A tryptophan sits on one strand of the ribosomal silencing factor RsfS from Bacillota. Around it lie greasy and acidic strand residues, a helical stretch bearing tyrosines, and a loop with an isoleucine. This is the surface our nanobody faces.

The target reads: MEDKVQLIVKACEDKIGKDIKIIELEKGRAIADYFIIVTGNTPNQTQAIADEVEKVAMENEIEVFSKEGYRDGNWILVDLGDIILHVFTPEFREYYDLERLWSK

The starting nanobody reads: QVQLQESGGGLVQPGGSLRLSCAASGDTSSIFIDGWYRQSPGKQRELVATILLGSLALHVYSVKGRFTISRENAKNAWYLQMNSLKPEDTGVYYCHALSRRSRESWGQGTQVTVSS

Computed backbone of the complex, before any changes:
Amino acid sequence: MEDKVQLIVKACEDKIGKDIKIIELEKGRAIADYFIIVTGNTPNQTQAIADEVEKVAMENEIEVFSKEGYRDGNWILVDLGDIILHVFTPEFREYYDLERLWSK
Amino acid sequence: QVQLQESGGGLVQPGGSLRLSCAASGDTSSIFIDGWYRQSPGKQRELVATILLGSLALHVYSVKGRFTISRENAKNAWYLQMNSLKPEDTGVYYCHALSRRSRESWGQGTQVTVSS
């Protein structure tokens, strides 16, 4: 498992992120190397998870290219280059079922 | 339901450019992932580029820097600008939308041929 992935997972856990899923994307169809999917129970908690991930990324010289959906907090995307972090509230994670699309 | 229609395909020389368009109609407010796939004869359909949440554009490594996906939210349309085209880019290009409840919608495809 790549060291960057573990740093990001740890940051999610430190903010009580739940149901963390790591998806390694197929070579040749990859828009990144990994998706990391995590649940925060509320929009405030999803924001806190994203904030901790950005802090840990900065501390470890991992570039944050963009962050989308932060203000709404229902689905936050953090573009870390090789890793795309998805932070969902439970309703949005179930509703969109994104990990089923990408796990195959 | 969501209906998708591609346009803009054609024959171009290596190094040339094309712009593909995808027009969406129907229940378009439910789309949260949109993108472009391509398929060469005898191969599986493969992802080219996608937009997550209508805003985060991502491209597969083989086209990054040459292709640009974009979305015009007011028109429910997204585009693939293809520059520096190579013969290996030849294929049928399909627009794709993922809507709520994991419903996928596909266009009928538009042919892109890159040949000297």
């Amino acid at each position: 498992m790549e060291d960057k992935v573990q740093l990001i997972v740890k940051a999610c856990e430190d903010k009580i992120g739940k149901d963390i899923k790591i998806i390694e994307l197929e070579k040749g169809r990859a828009i990144a190397d990994y998706f990391i999917i995590v649940t925060g129970n509320t929009p405030n908690q999803t924001q806190a998870i994203a904030d901790e991930v950005e802090k840990v990324a900065m501390e470890n010289e991992i570039e944050v290219f963009s962050k989308e959906g932060y203000r709404d907090g229902n689905w936050i995307l953090v573009d870390l280059g090789d890793i795309i972090l998805h932070v969902f509230t439970p309703e949005f994670r179930e509703y969109y079922d994104l990990e089923r699309l990408w796990s195959k | 339901q969501v209906q998708l229609q591609e346009s803009g395909g054609g024959l171009v020389q290596p190094g040339g450019s094309l712009r593909l368009s995808c027009a969406a109609s129907g229940d378009t407010s439910s789309i949260f992932i949109d993108g472009w796939y391509r398929q060469s004869p005898g191969k599986q359909r493969e992802l080219v580029a996608t937009i997550l949440l209508g805003s985060l554009a991502l491209h597969v490594y083989s086209v990054k820097g040459r292709f640009t996906i974009s979305r015009e939210n007011a028109k429910n349309a997204w585009y693939l600008q293809m520059n520096s085209l190579k013969p290996e880019d030849t294929g049928v290009y399909y627009c794709h939308a993922l809507s709520r409840r994991s419903r996928e919608s596909w266009g009928q495809g538009t042919q892109v041929t890159v040949s000297s």

Both chains are numbered sequentially, without an antibody scheme. Every structure here, and every conclusion about binding, comes from computation and not from measurement.

At the outset, the binder's CDR1 meets that tryptophan, the target's Trp75. CDR2 covers the target's Leu77 and Ile84, CDR3 reaches its Tyr95 and Tyr96, and the framework lies along its loop from Arg29 to Asp33. Each design makes swaps in the parent sequence, meaning the best so far, and is compared with it.

## F32L and R101M

The binder's Phe32 rests against the target's Trp75 and Tyr96, while its Arg101 only grazes Tyr95. Briefly, what do F32L and R101M do to predicted binding? Very little, and the parent stays. Leucine keeps both aromatic partners and methionine settles against Tyr95, so the ring at 32 seems dispensable.

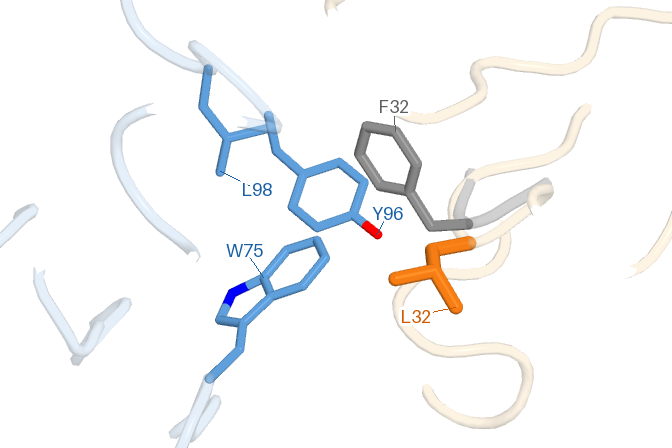
F32L by the target's Trp75, Tyr96 and Leu98, with the old side chain gray, the new one orange and target residues blue. In every panel, a dashed line is a polar contact in that particular model; the description keeps to bonds found in a majority of the models.

## S55D and R101K

Ser55 in CDR2 brushes the target's Glu68, as Arg101 does its Tyr95. Would S55D with R101K help or hurt? Hurt, the prediction says, and the variant cannot be placed reliably. An aspartate beside Glu68 could be repelled, though the lysine may share the blame.

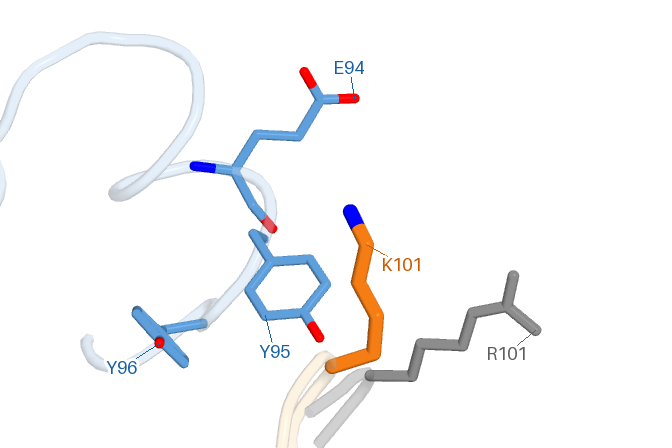
R101K, laid onto the parent's pose, near the target's Glu94, Tyr95 and Tyr96.

## F32W and L52I

Now take Phe32, against the target's Trp75 and Tyr96, and CDR2's Leu52, against its Leu77. Is the F32W, L52I variant predicted to be the better binder? No, predicted worse, with no trustworthy pose. A larger ring or a branch near the backbone might fit poorly, but we cannot tell which.

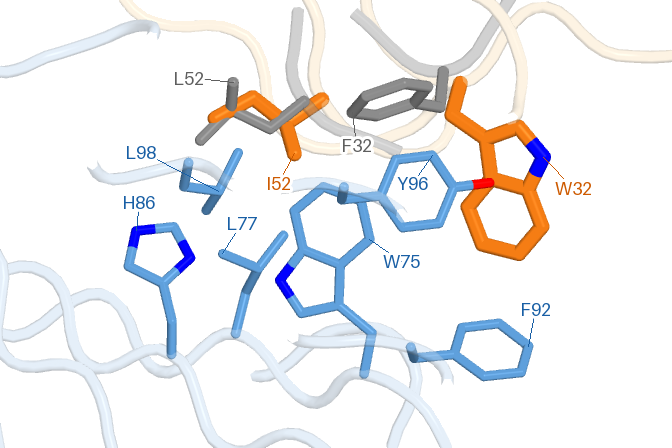
F32W and L52I among the target's Trp75, Leu77, His86 and Tyr96.

## L98V

The binder's Leu98, in CDR3, hardly reaches the target's Leu101. What does L98V do to modelled binding? It improves it, and we have a new parent sequence. Valine nestles against Leu101, the binder's Glu104 joins it, and the binder's Arg100 gains a hydrogen bond to the target's Tyr95. The shorter side chain plausibly lets CDR3 sit closer to the helix.

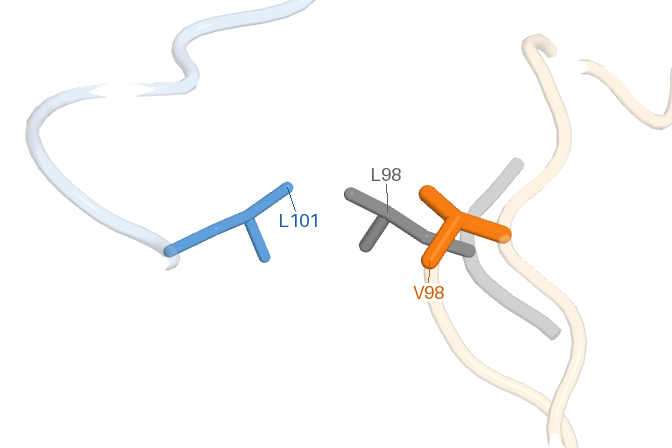
L98V beside the target's Leu101.

## L53V and L58I

In CDR2, Leu53 covers the target's Trp75 and Leu77, and Leu58 meets its Ile31 and Ile84. Would L53V with L58I help or hurt? Hurt badly, in the prediction, leaving no dependable pose. Both swaps stay hydrophobic but branch next to the backbone, so shape is the likely trouble, at either position or both.

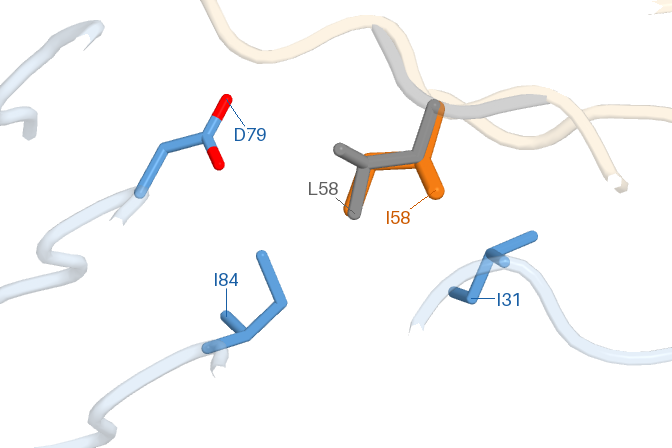
L58I, laid onto the parent's pose, near the target's Ile31, Asp79 and Ile84.

## L56I and R100Y

The binder's Leu56 touches the target's Leu77 and Asp79, and its Arg100 both leans on and hydrogen-bonds to Tyr95. Is L56I with R100Y expected to bind better? No, worse. Isoleucine keeps Leu77 but trades Asp79 for Glu68, while tyrosine touches Tyr95 without the hydrogen bond. Either loss could explain it.

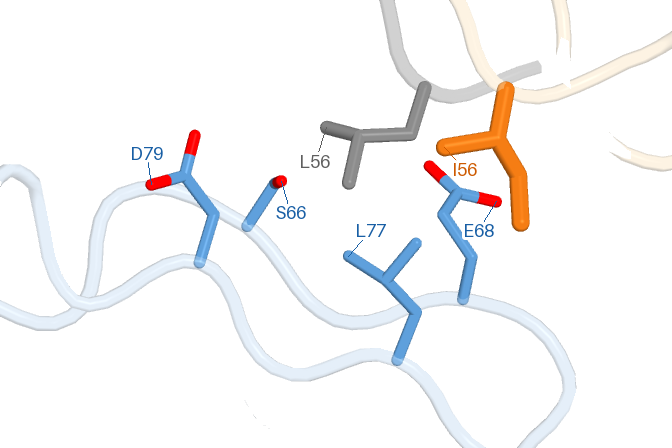
L56I near the target's Ser66, Glu68, Leu77 and Asp79.

## L52K

Leu52 sits against the target's Leu77. Briefly, L52K and predicted binding? It impairs it severely, and no reliable pose emerges. Lysine probably brings a charge into a greasy spot, giving up water for little in return.

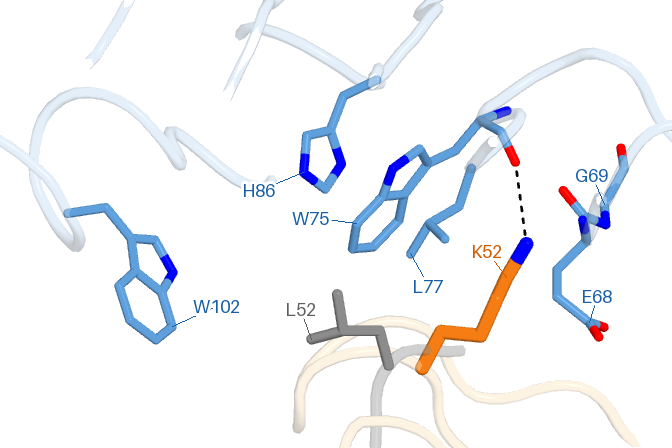
L52K among the target's Glu68, Trp75, Leu77 and His86.

## L53G and H59V

Leu53 lies over the target's Trp75 and Leu77, while the binder's His59 skims its Ala30 and Ile31. Would L53G with H59V help or hurt? Help, by the prediction, and both are carried forward.

Neither new residue makes much contact. The binder's Thr50 takes over from its Leu47 at the target's Ile31, its Tyr61 settles against Ala30, and its Arg100 loses the hydrogen bond to Tyr95. Perhaps CDR2 reseats itself, though neither swap can take the credit alone.

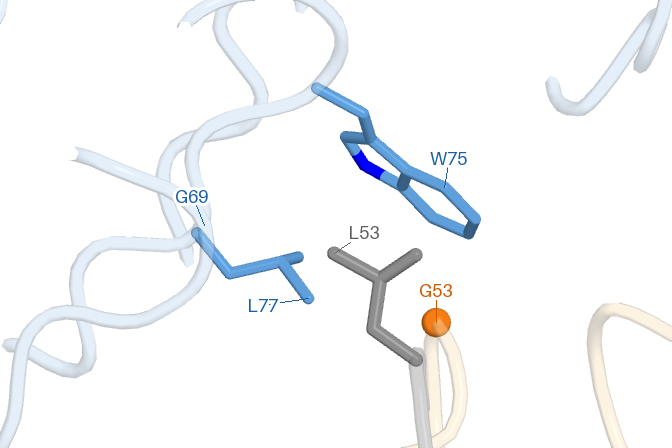
L53G beside the target's Gly69, Trp75 and Leu77.

## F32R and S55N

Phe32 still meets the target's Trp75 and Tyr96, and Ser55 now rests on its Glu68. Is F32R with S55N predicted to be the better binder? No, far worse. Asparagine keeps Glu68. Arginine stays by Tyr96 and hydrogen-bonds to the Tyr95 backbone, but leaves Trp75. Meanwhile the binder's Arg101 and Ser102 lose their bonds to the backbones of Tyr95 and Asp97, so the newcomer may be displacing CDR3.

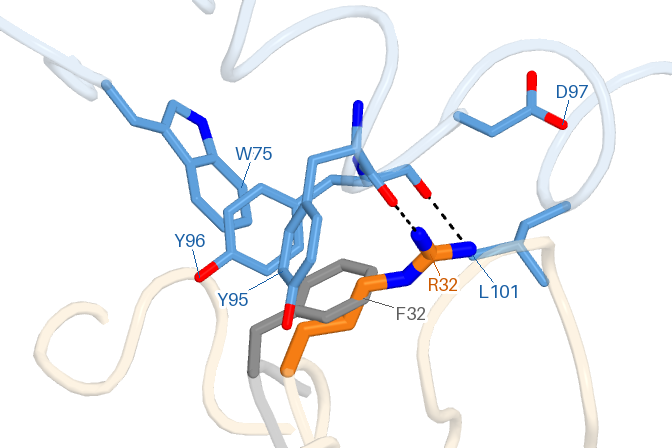
F32R near the target's Trp75, Tyr95, Tyr96 and Asp97.

## L52F

Leu52's partner is the target's Leu77. What does L52F do to computed binding? It impairs it greatly. The ring reaches the target's Phe35, Trp75, Leu77, His86 and Trp102, but the pose shifts. Despite some gains elsewhere, the binder's Phe32 leaves Trp75, its Thr50 leaves Ile31 and its Ser55 leaves Glu68. The ring apparently fits only by moving everything else.

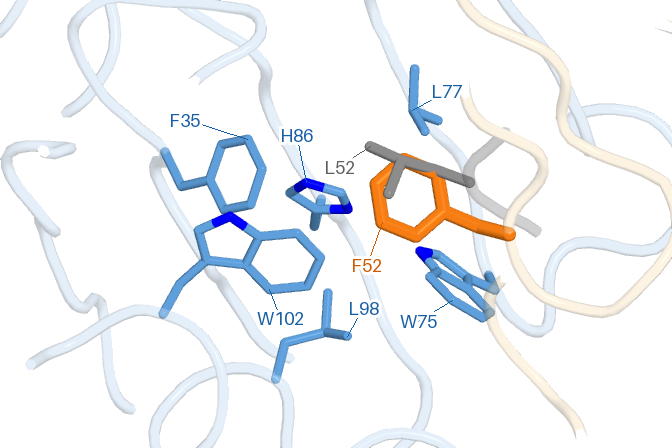
L52F among the target's Phe35, Trp75, Leu77, His86 and Trp102.

## F32I and G53L

Phe32 lies against the target's Trp75 and Tyr96, while Gly53 scarcely touches its Trp75 and Leu77. Would F32I with G53L help or hurt? Hurt, as modelled. Isoleucine keeps the ring's partners and leucine regains its old ones, yet the binder's Ser55 loses Glu68. This fits CDR2 preferring a small residue at 53, though the isoleucine could also be responsible.

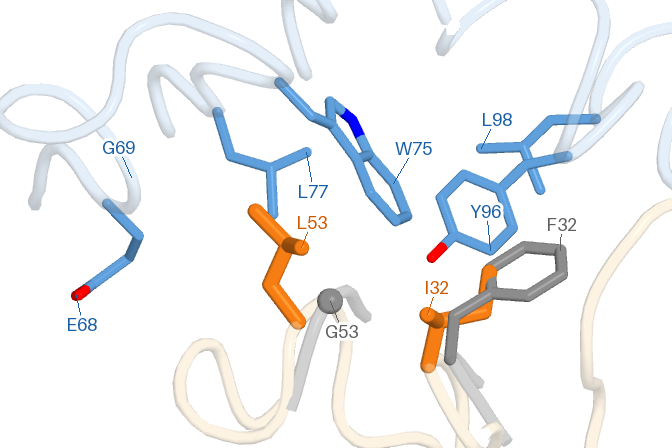
F32I and G53L near the target's Glu68, Trp75, Leu77 and Tyr96.

## L56F

The binder's Leu56 spans the target's Glu68, Leu77 and Asp79. Is L56F predicted to bind better? No, worse. Phenylalanine keeps those partners and adds the target's Ile84, and other contacts appear, but the neighbouring Ser55 comes off Glu68. The extra bulk may nudge the loop out of place.

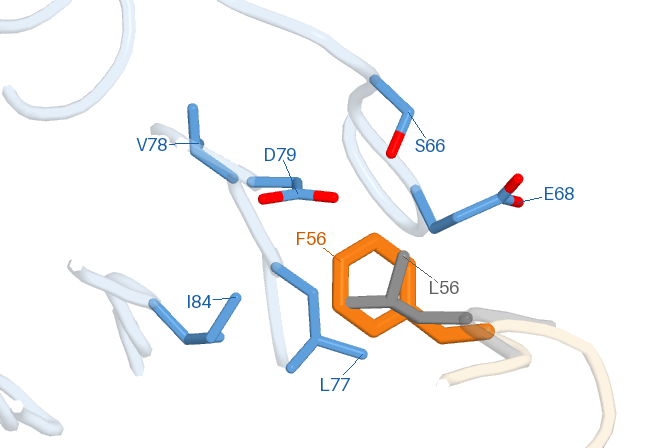
L56F near the target's Glu68, Leu77, Asp79 and Ile84.

## F32G and G54R

Phe32 contacts the target's Trp75 and Tyr96, and CDR2's Gly54 has no lasting partner. Briefly, F32G with G54R and predicted binding? They improve it, and both enter the parent sequence.

Glycine hardly touches the aromatics, and arginine finds no steady contact. But the binder's Ser30 now hydrogen-bonds through its backbone to the target's Tyr96, and its Tyr61 reaches Ile31. Its Ser102 gives up Asp97 to pair backbones with Tyr95. Removing the ring may let CDR1 approach, or arginine may suit the acidic surroundings from a distance.

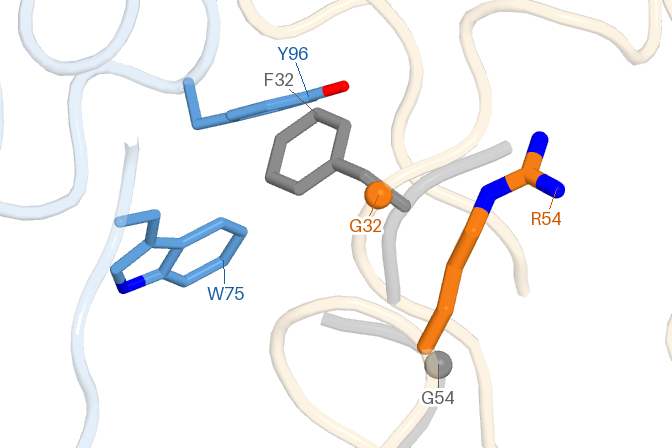
F32G and G54R, with the target's Trp75 and Tyr96.

## S30G and L52I

Ser30 makes that backbone bond to the target's Tyr96, and Leu52 meets its Leu77. Would S30G with L52I help or hurt? Hurt, the prediction says. Glycine loses the bond, and isoleucine adds Trp75. The binder's Arg54 and Ser55 form hydrogen bonds with the target's Glu68, but its Tyr61 slips off Ala30 and Ile31, which suggests a poor trade.

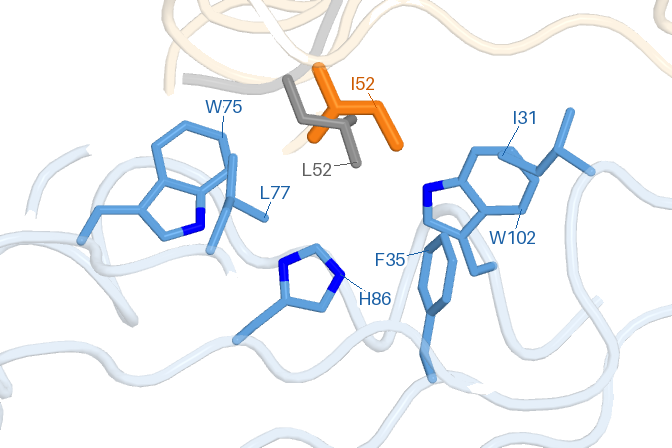
L52I, from the design with S30G, near the target's Ile31, Trp75 and Leu77.

## S29F and L52I

The binder's Ser29 has no steady partner, while Leu52 has the target's Leu77. Is S29F with L52I expected to be the better binder? No, far worse. Isoleucine spreads to the target's Phe35 and Trp75, and CDR2 gains backbone bonds to Glu68, but the binder's Ser30 loses Tyr96. Phenylalanine finds no partner, so it may be an exposed ring that disturbs CDR1.

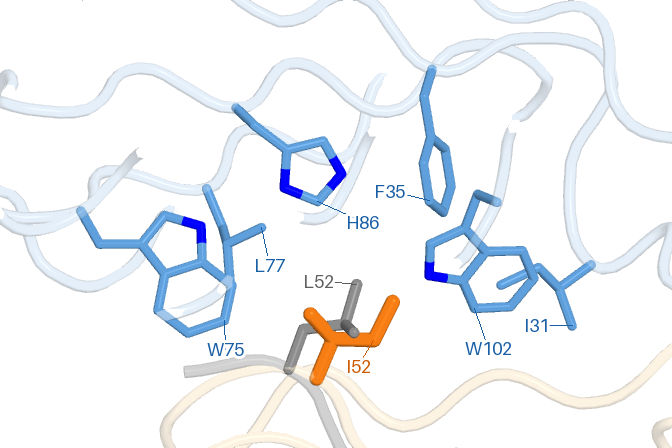
L52I, from the design with S29F, near the target's Phe35, Trp75 and Leu77.

## L52I

What does L52I by itself do to predicted binding, given that Leu52 rests on the target's Leu77? It impairs it. Isoleucine touches the target's Trp75 and His86 as well as Leu77, so the contacts do not explain the loss. Its shape may be awkward here, and this swap could account for part of the earlier paired losses.

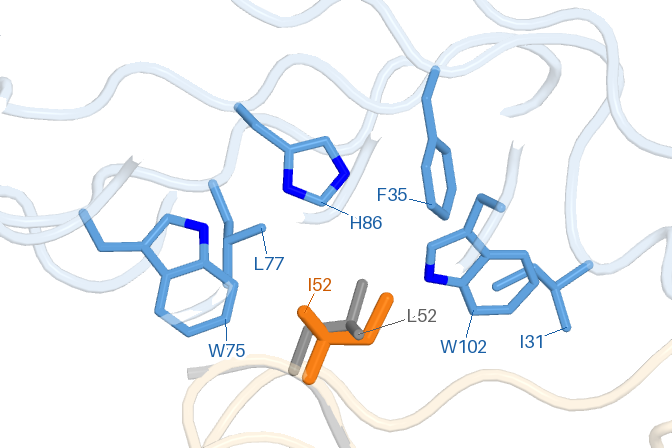
L52I alone among the target's Trp75, Leu77, His86 and Trp102.

## I33F and R101M

Ile33 in CDR1 lies against the target's Trp75, and the binder's Arg101 pairs backbones with Tyr95. Would I33F with R101M help or hurt? Hurt, as computed. Methionine preserves the pairing, but phenylalanine leaves Trp75 for the target's Tyr96, Leu98 and Leu101. CDR2 gains hydrogen bonds to Glu68 while the binder's Ser30 loses Tyr96. The ring is the likelier cause, though it is not tested alone.

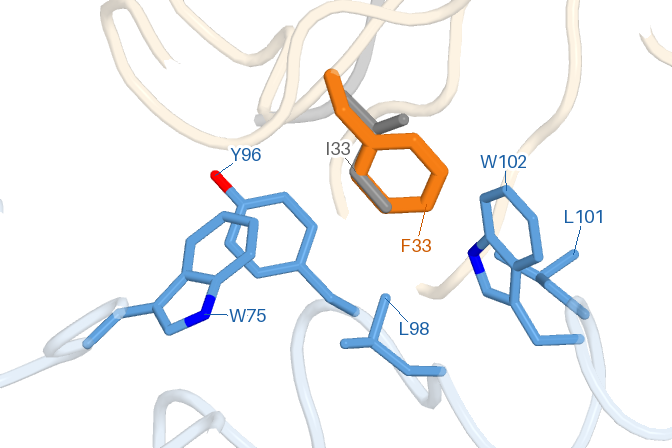
I33F near the target's Trp75, Tyr96, Leu98 and Leu101.

## S30G and I33V

Ser30 bonds to the target's Tyr96, and Ile33 touches its Trp75. Is S30G with I33V predicted to be the better binder? No, comparable, so the parent stays. Glycine loses the bond and valine moves to the target's Leu98. The binder's Ser102 shifts its backbone pairing from Tyr95 to Tyr96 and bonds to Asp97 again, perhaps compensating.

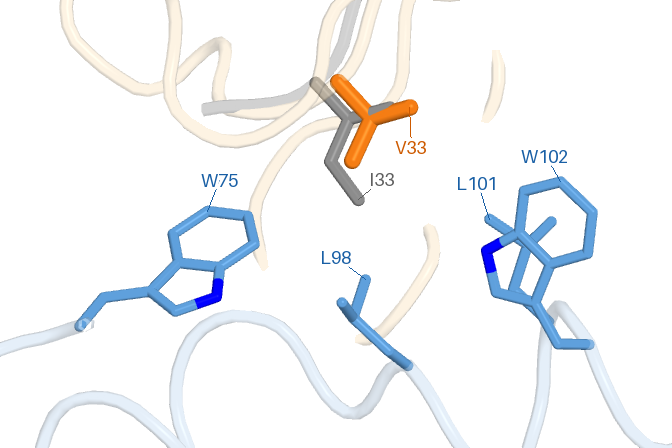
I33V near the target's Trp75, Leu98 and Leu101.

## What the target wants

The best design carries F32G, L53G, G54R, H59V and L98V. It is predicted to bind far better than the start, with a confidently modelled interface.

Its sequence is: QVQLQESGGGLVQPGGSLRLSCAASGDTSSIGIDGWYRQSPGKQRELVATILGRSLALVVYSVKGRFTISRENAKNAWYLQMNSLKPEDTGVYYCHAVSRRSRESWGQGTQVTVSS

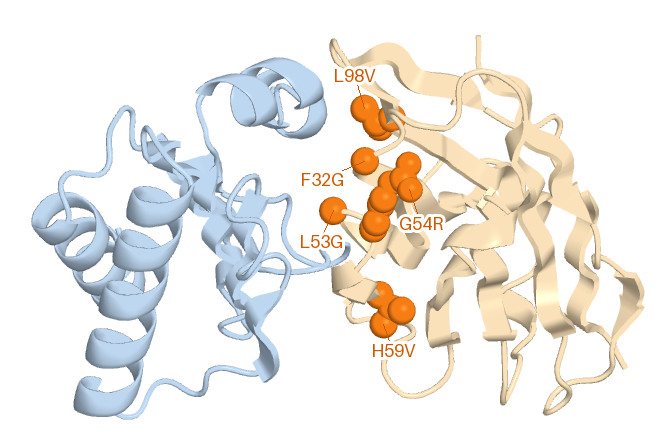
The whole final complex, with the target pale blue, the binder pale orange and side chains that differ from the start as orange spheres.

The predictions favor leucines at binder positions 52, 56 and 58, over the target's Leu77, Ile84 and Ile31. Position 52 has the clearest evidence, since lysine, phenylalanine and isoleucine each fare worse on their own. Near the target's Trp75, they favor a modest aliphatic residue at 33 and glycines at 32 and 53, although each glycine arrives with a second swap. Small, neutral Ser55 sits against the target's Glu68.

On the helical side, they favor valine at binder position 98, against the target's Leu101, with the binder's Ser30, Arg101 and Ser102 making backbone hydrogen bonds around Tyr95 and Tyr96. At the target's loop, the binder's Tyr61 holds Ala30 through Asp33, Thr50 and Val60 add packing, and Glu46 forms a salt bridge with Arg29, though none of these binder positions is varied.

The predictions disfavor a charge at 52, larger rings in CDR1 or CDR2 and, less certainly, an acid facing Glu68. A side chain that touches more of this target is often predicted to bind worse, so ask of each swap whether the rest of the interface stays seated.